Student: A phenylalanine lies among valines and a leucine in the helices of my target, a bacterial PqqD family protein. The target sequence is: MKRRKKSKREDIIAEWLQLYPIREFDSETDENGRVVVIVPRQENWLFRKILPKPNLPAGRVKLDEVGSFVWQCCDGEHTVANISKLLDEKFAERVKPADERTVVFLQQMYKEQFIKVYISRDNPPTVSE

The starting minibinder is: MNEYERIIAEVLYYIDKDPNKAVDIMKKEGVVSKKEKKAIKKAIKNGEDPREIIMLYLMGFSYIPFP

Predicted structure:
Amino acid sequence: MKRRKKSKREDIIAEWLQLYPIREFDSETDENGRVVVIVPRQENWLFRKILPKPNLPAGRVKLDEVGSFVWQCCDGEHTVANISKLLDEKFAERVKPADERTVVFLQQMYKEQFIKVYISRDNPPTVSE
Amino acid sequence: MNEYERIIAEVLYYIDKDPNKAVDIMKKEGVVSKKEKKAIKKAIKNGEDPREIIMLYLMGFSYIPFP
Repeated sequence: MKRRKKSKREDIIAEWLQLYPIREFDSETDENGRVVVIVPRQENWLFRKILPKPNLPAGRVKLDEVGSFVWQCCDGEHTVANISKLLDEKFAERVKPADERTVVFLQQMYKEQFIKVYISRDNPPTVSE
Repeated sequence: MNEYERIIAEVLYYIDKDPNKAVDIMKKEGVVSKKEKKAIKKAIKNGEDPREIIMLYLMGFSYIPFP
């Protein structure tokens, strides 16, 4: 029974591969092409003792080379599957298994509210993940 | 020496000697959260350069590698 061999994890990955991720925060690119995500009102240790919480500056979250490439593809025009294929083409063995690792990365981005995900590229949210 | 400079100096003292201890100090002093400490130690175990990661956090950045 082939369907009963498929894990819950594989089902979740398959569902995510069909989604369209969209960046929710601004970002900058450093001199080496790495992305720094600008996160509104993010506490860091430098300011927690000096500034009251409502006056916290934007946080800066640095991504590595592969994560930076994925982030730039999160424009609402690519499915996660399309992004995974682009990753595999660009980075080859460095990102295998590309589908699973891309989904794991985007799940983390979603949990941190850095992205939203949509069922269709033409619509604002009909499903919250 | 102010508290900020003391923390940086203590972390830098251990950064090359015992990076895991440098990360423990960062957690103790509130430079990183418990969750961030675990992530940093995992990244170091996976072969990422401890000095680069620790320096990012000391400068007030956070870091997310591709898993």

How do they meet?

Tutor: All structures and binding outcomes here are model predictions, not measurements. That phenylalanine, Phe105, lines a pocket holding the binder's Phe66. The binder's Ser62 and Ile64 pair their backbone with the target strand at Arg60 and Lys62, while its first helix rests on target Trp45. Each trial is compared with the parent sequence, the best design so far.

Student: How does K35H change predicted affinity?

Tutor: It holds steady, so the parent sequence stays. Binder Lys35 only grazes target Glu112, and histidine finds no lasting partner, suggesting this helix position contributes little.

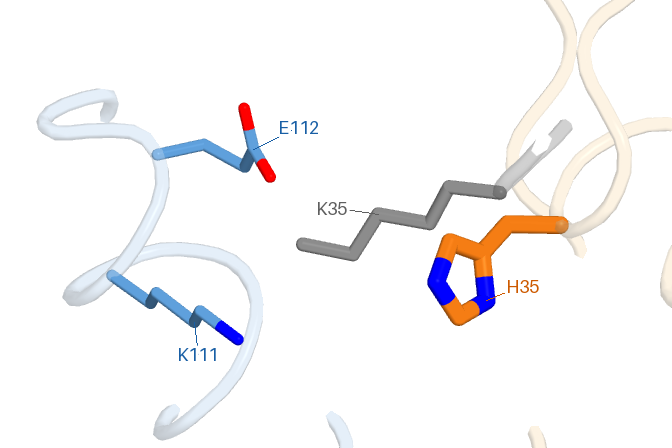
K35H near target Lys111 and Glu112, with the old side chain gray, the new one orange and target residues blue. These views use one predicted model apiece and draw its polar contacts as dashes; the description keeps to bonds found in a majority of the models.

Student: After I7R, does binding go down?

Tutor: Yes, predicted binding drops sharply, and the swap is discarded. Ile7, in the binder's first helix, lies against target Trp45; with arginine, no reliable pose emerges. A positive charge may be unwelcome near target Arg48 and Lys49.

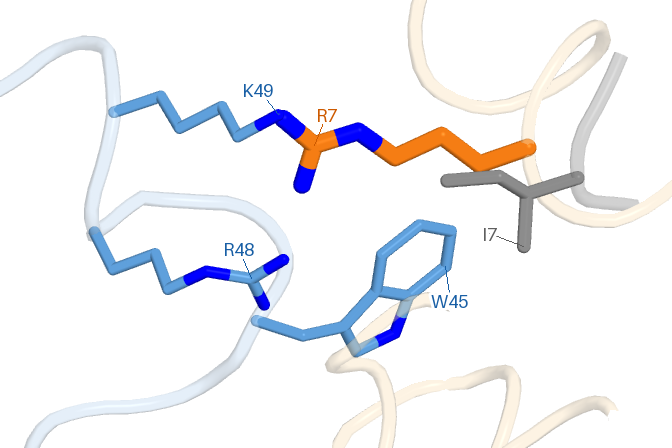
I7R laid onto the earlier pose, with target Trp45, Arg48 and Lys49.

Student: Does I7F help or hurt?

Tutor: Neither, in the prediction, so Ile7 stays. Phenylalanine gives up the Trp45 contact, and binder Leu58 loses its hydrogen bond there too. Losing Trp45 alone therefore seems not to explain arginine's result.

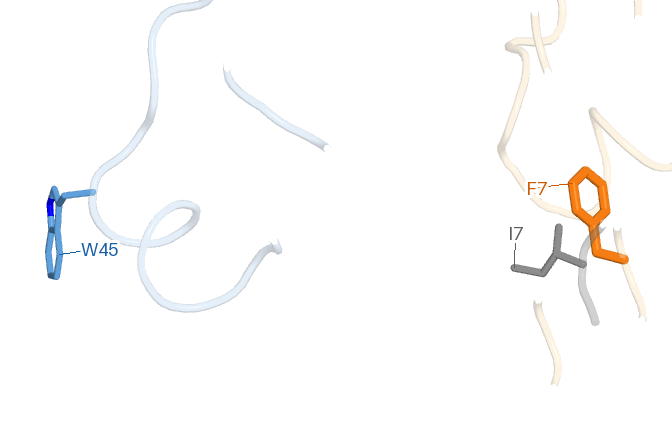
I7F with target Trp45.

Student: Would V31F/P65E be a gain or a loss?

Tutor: Neither is predicted, and neither swap is kept. Binder loop residue 31 leaves target Trp45 and brushes Arg60, while position 65 remains peripheral. The pose shifts, giving binder Glu3 and Glu29 salt bridges to target Arg34 and Lys62, which may offset the lost packing.

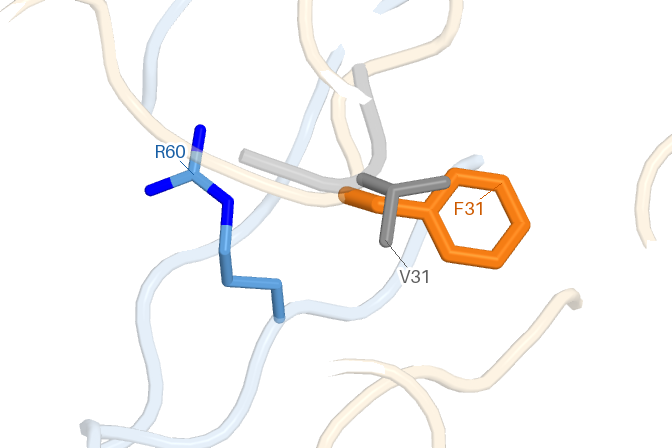
V31F near target Arg60, with the old binder laid onto the new pose.

Student: Estimate what E3W does to binding.

Tutor: It likely improves it, and becomes the parent sequence. Glu3, in the binder's first helix, bridges to target Lys49; tryptophan instead lies against Lys62, whose long carbon chain can suit a ring. The binder shifts, its first helix leaving Trp45, while its Glu29 pairs with Lys62 and its Gly30 bonds to Arg60. The gain may reflect this whole rearrangement.

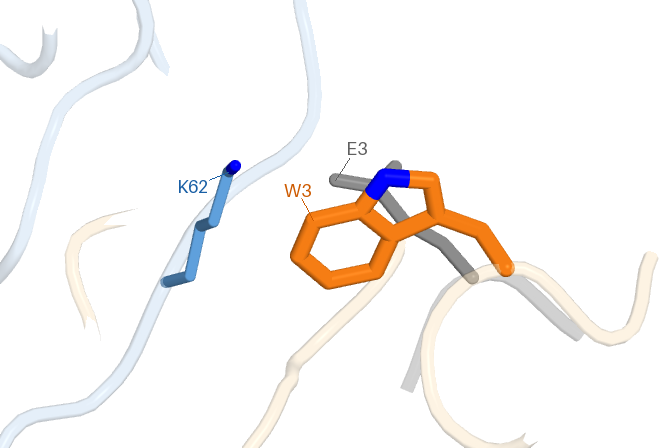
E3W with target Lys62, the old binder laid onto the new pose.

Student: Is S33Y worth pursuing?

Tutor: No, it is predicted to bind worse. Binder loop residue Ser33 hardly reaches target Glu28 and Arg60. Tyrosine presses against both and Ile38, and hydrogen-bonds to Arg60, so the added contacts don't explain the loss.

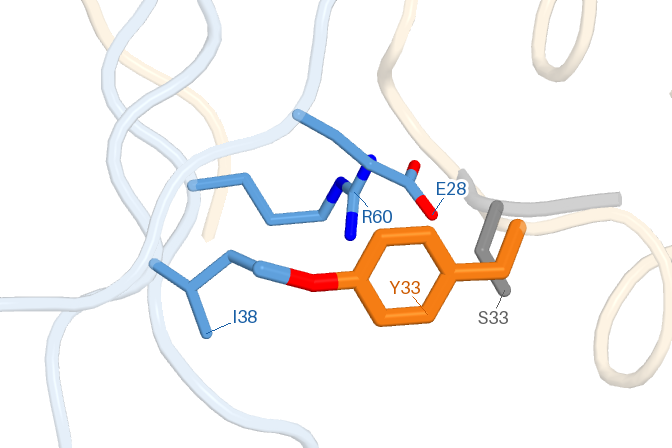
S33Y with target Glu28, Ile38 and Arg60.

Student: What happens to predicted affinity with G30I/G60D?

Tutor: It falls steeply, and both glycines stay. Each hydrogen-bonds through its backbone to target Arg60, one from a binder loop and one from the fourth helix. The variant has no dependable pose. Side chains may crowd this close approach, though neither swap can be blamed individually.

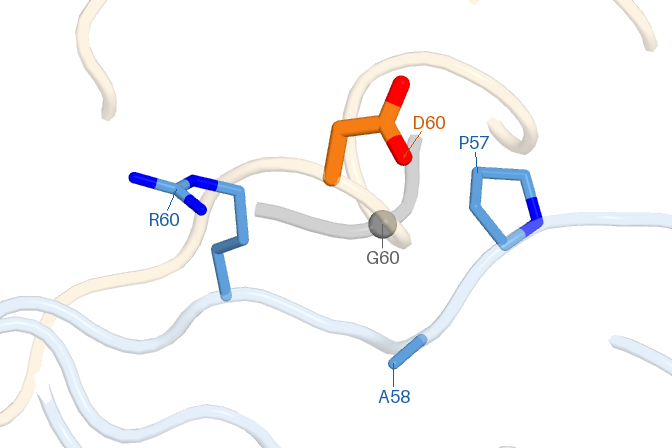
G60D with target Pro57, Ala58 and Arg60.

Student: Does M59A lower binding?

Tutor: No, predicted binding rises instead, and the parent sequence takes up Ala59. Neither side chain at this position in the binder's fourth helix steadily touches the target, so contacts offer no explanation. Alanine might help the helix settle beside the binding strand.

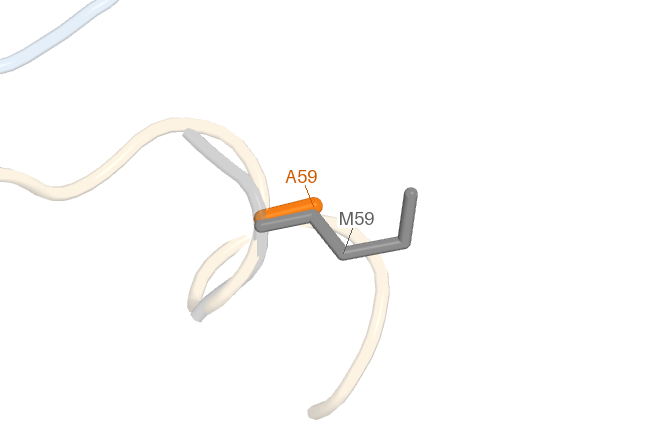
M59A, with no target residue close enough to draw.

Student: Does V31I/S33D help or hurt?

Tutor: It hurts predicted binding, so both swaps are dropped. In this binder loop, Val31 has a backbone hydrogen bond to target Arg60 that isoleucine loses. Asp33 gains a salt bridge to Arg60 but sits near the target's negative Glu28. The lost bond or the repulsion could outweigh that bridge.

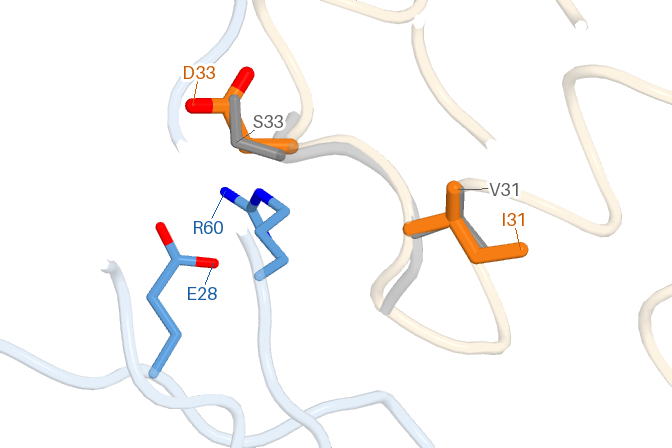
V31I/S33D with target Glu28 and Arg60.

Student: Would F66M be a gain or a loss?

Tutor: A predicted loss, so Phe66 stays. From the binder's tail, its ring contacts target Val66, Leu87, Val95, Arg101, Thr102 and Phe105. Methionine keeps the backbone bond to target Asp64 but misses Leu87, Val95 and Thr102. The slimmer chain probably underfills the pocket.

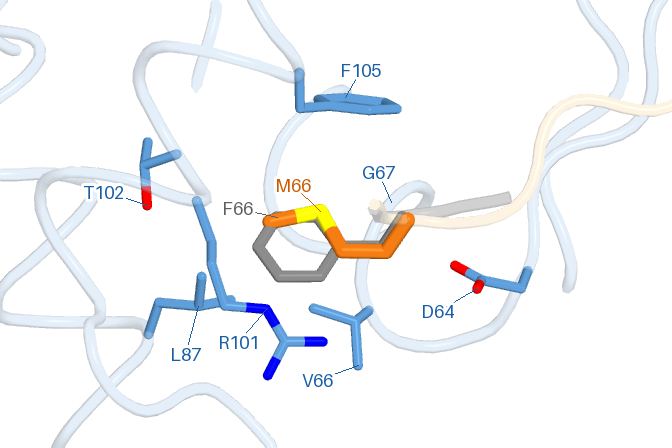
F66M with target Val66, Leu87, Arg101, Thr102 and Phe105.

Student: Estimate the effect of W3E/F61Y.

Tutor: It likely improves binding, and both swaps enter the parent sequence. Binder position 3 trades packing on target Lys62 for salt bridges to Arg34 and Lys62, different partners from the original glutamate's Lys49. On the binder strand, Tyr61 lies against Arg60 and Lys62 as phenylalanine does. Glutamate may suit the shifted pose, but the credit cannot be divided.

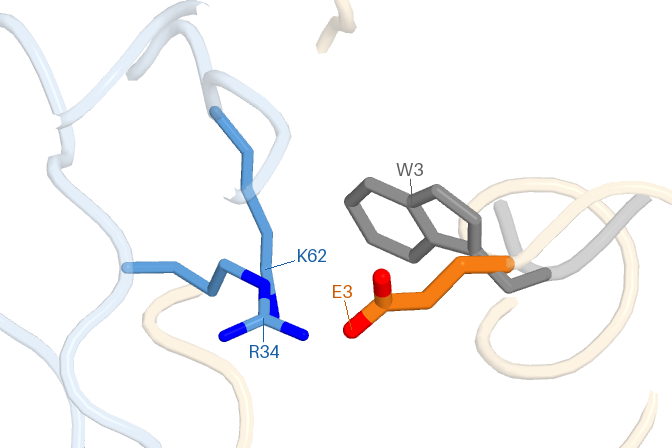
W3E with target Arg34 and Lys62.

Student: Is E3P/Y61K worth pursuing?

Tutor: No, predicted binding is far worse, with no trustworthy pose. Proline removes the binder's acid facing target Arg34 and Lys62, while lysine replaces a ring with positive charge beside Arg60 and Lys62. Either could be responsible.

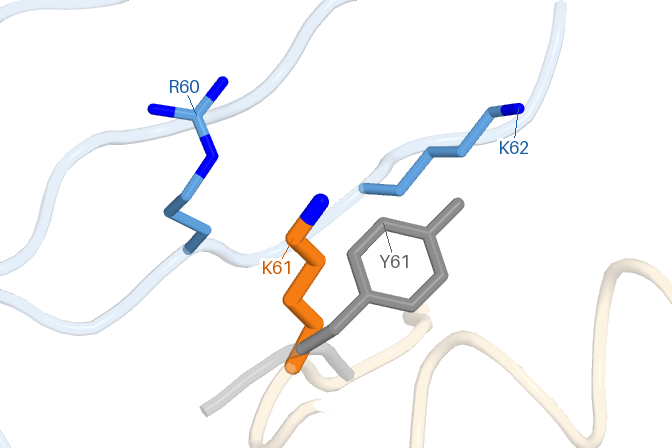
Y61K with target Arg60 and Lys62.

Student: How does predicted affinity respond to E3R?

Tutor: It plunges, so Glu3 stays. Arginine loses the salt bridges and finds no stable partner. Binder Ile7 also leaves target Lys62, and binder Lys28 leaves target Glu31. Repulsion from Arg34 and Lys62 is plausible, since both neutral tryptophan and negative glutamate can sit here.

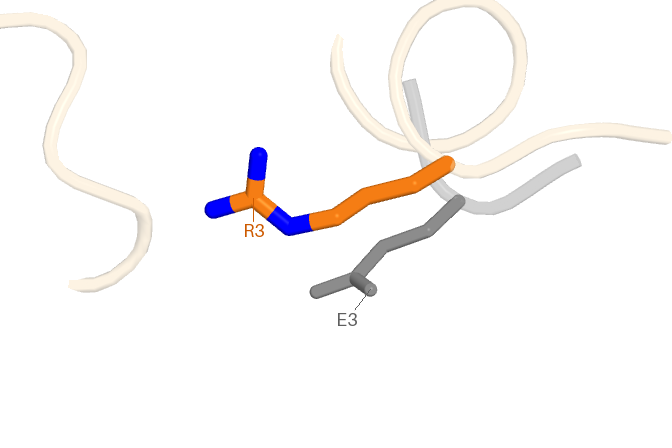
E3R, the old binder laid onto the new pose, with no target residue close enough to draw.

Student: After F66K/P67R, does binding go down?

Tutor: Yes, predicted binding falls a long way, and the parent sequence stands. Binder Phe66 fills the pocket, while Pro67 rests on target Val104 and Phe105 and bonds through its backbone to Arg101. The replacements merely skim Asp64 and Arg101. Charged side chains probably fit this greasy surface poorly.

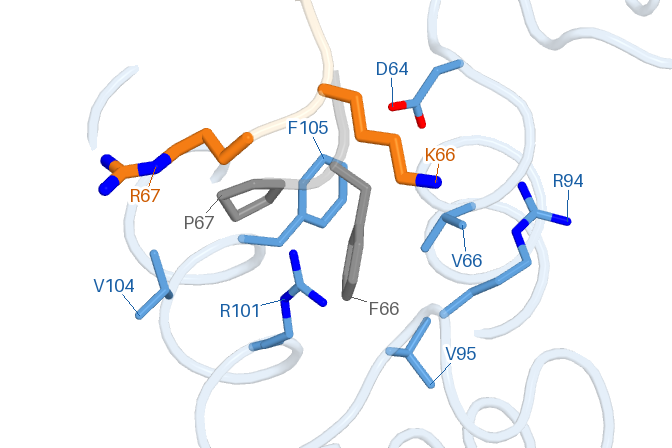
F66K/P67R with target Asp64, Val66, Val95, Arg101, Val104 and Phe105.

Student: Does E3G/Y57H help or hurt?

Tutor: It hurts badly in the prediction, and is set aside. Gly3 cannot bridge to target Arg34 and Lys62, and binder Ile7 loses Lys62. In the binder's fourth helix, His57 keeps tyrosine's contact with target Pro57. That points toward position 3, without isolating it.

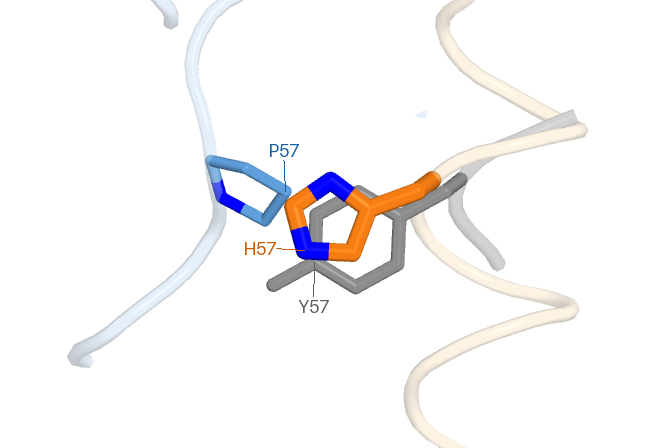
Y57H with target Pro57.

Student: Would Y57F be a gain or a loss?

Tutor: Neither, by prediction, so Tyr57 stays. Without its hydroxyl, the ring moves from target Pro57 to the greasy Phe47 and Ile50. Binder Glu48 gains a salt bridge to target Lys49, while binder Lys27 loses one to Glu31. These exchanges may cancel.

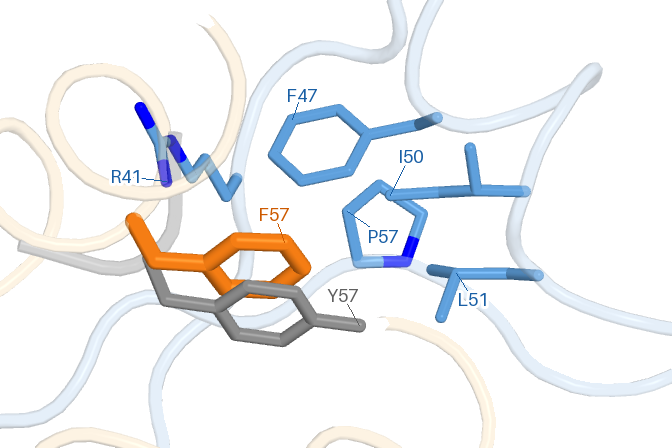
Y57F with target Phe47, Ile50 and Pro57.

Student: Which design is best overall?

Tutor: The one carrying M59A/F61Y, with position 3 back at glutamate. It is predicted to bind far better than the start, with a confident interface: MNEYERIIAEVLYYIDKDPNKAVDIMKKEGVVSKKEKKAIKKAIKNGEDPREIIMLYLAGYSYIPFP

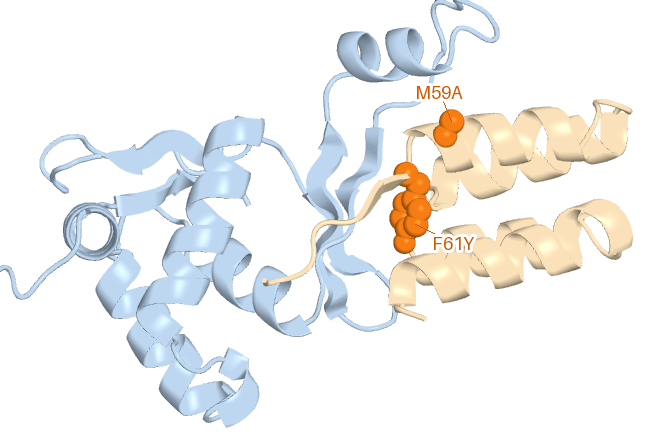
The final complex, target pale blue and binder pale orange, with side chains that differ from the start as orange spheres.

Student: What does this target want from a binder?

Tutor: The predictions favor an aromatic ring at binder position 66 in the Phe105 pocket, flanked by Pro67 and by Ile64, which rests on target Val61, Met109 and Phe114. Binder Ser62 and Ile64 supply backbone pairing, with rings at 61 and 63 lying along the target strand. Acids at binder positions 3 and 29 complement the target's Arg34 and Lys62 patch, and the favored design keeps Gly30, Ser33, Ala59 and Gly60 small.

They disfavor arginine at binder positions 3 and 7, methionine at 66 and tyrosine at 33. On the evidence of paired swaps only, they also argue against positive charge at 61, 66 and 67, and against replacing both glycines.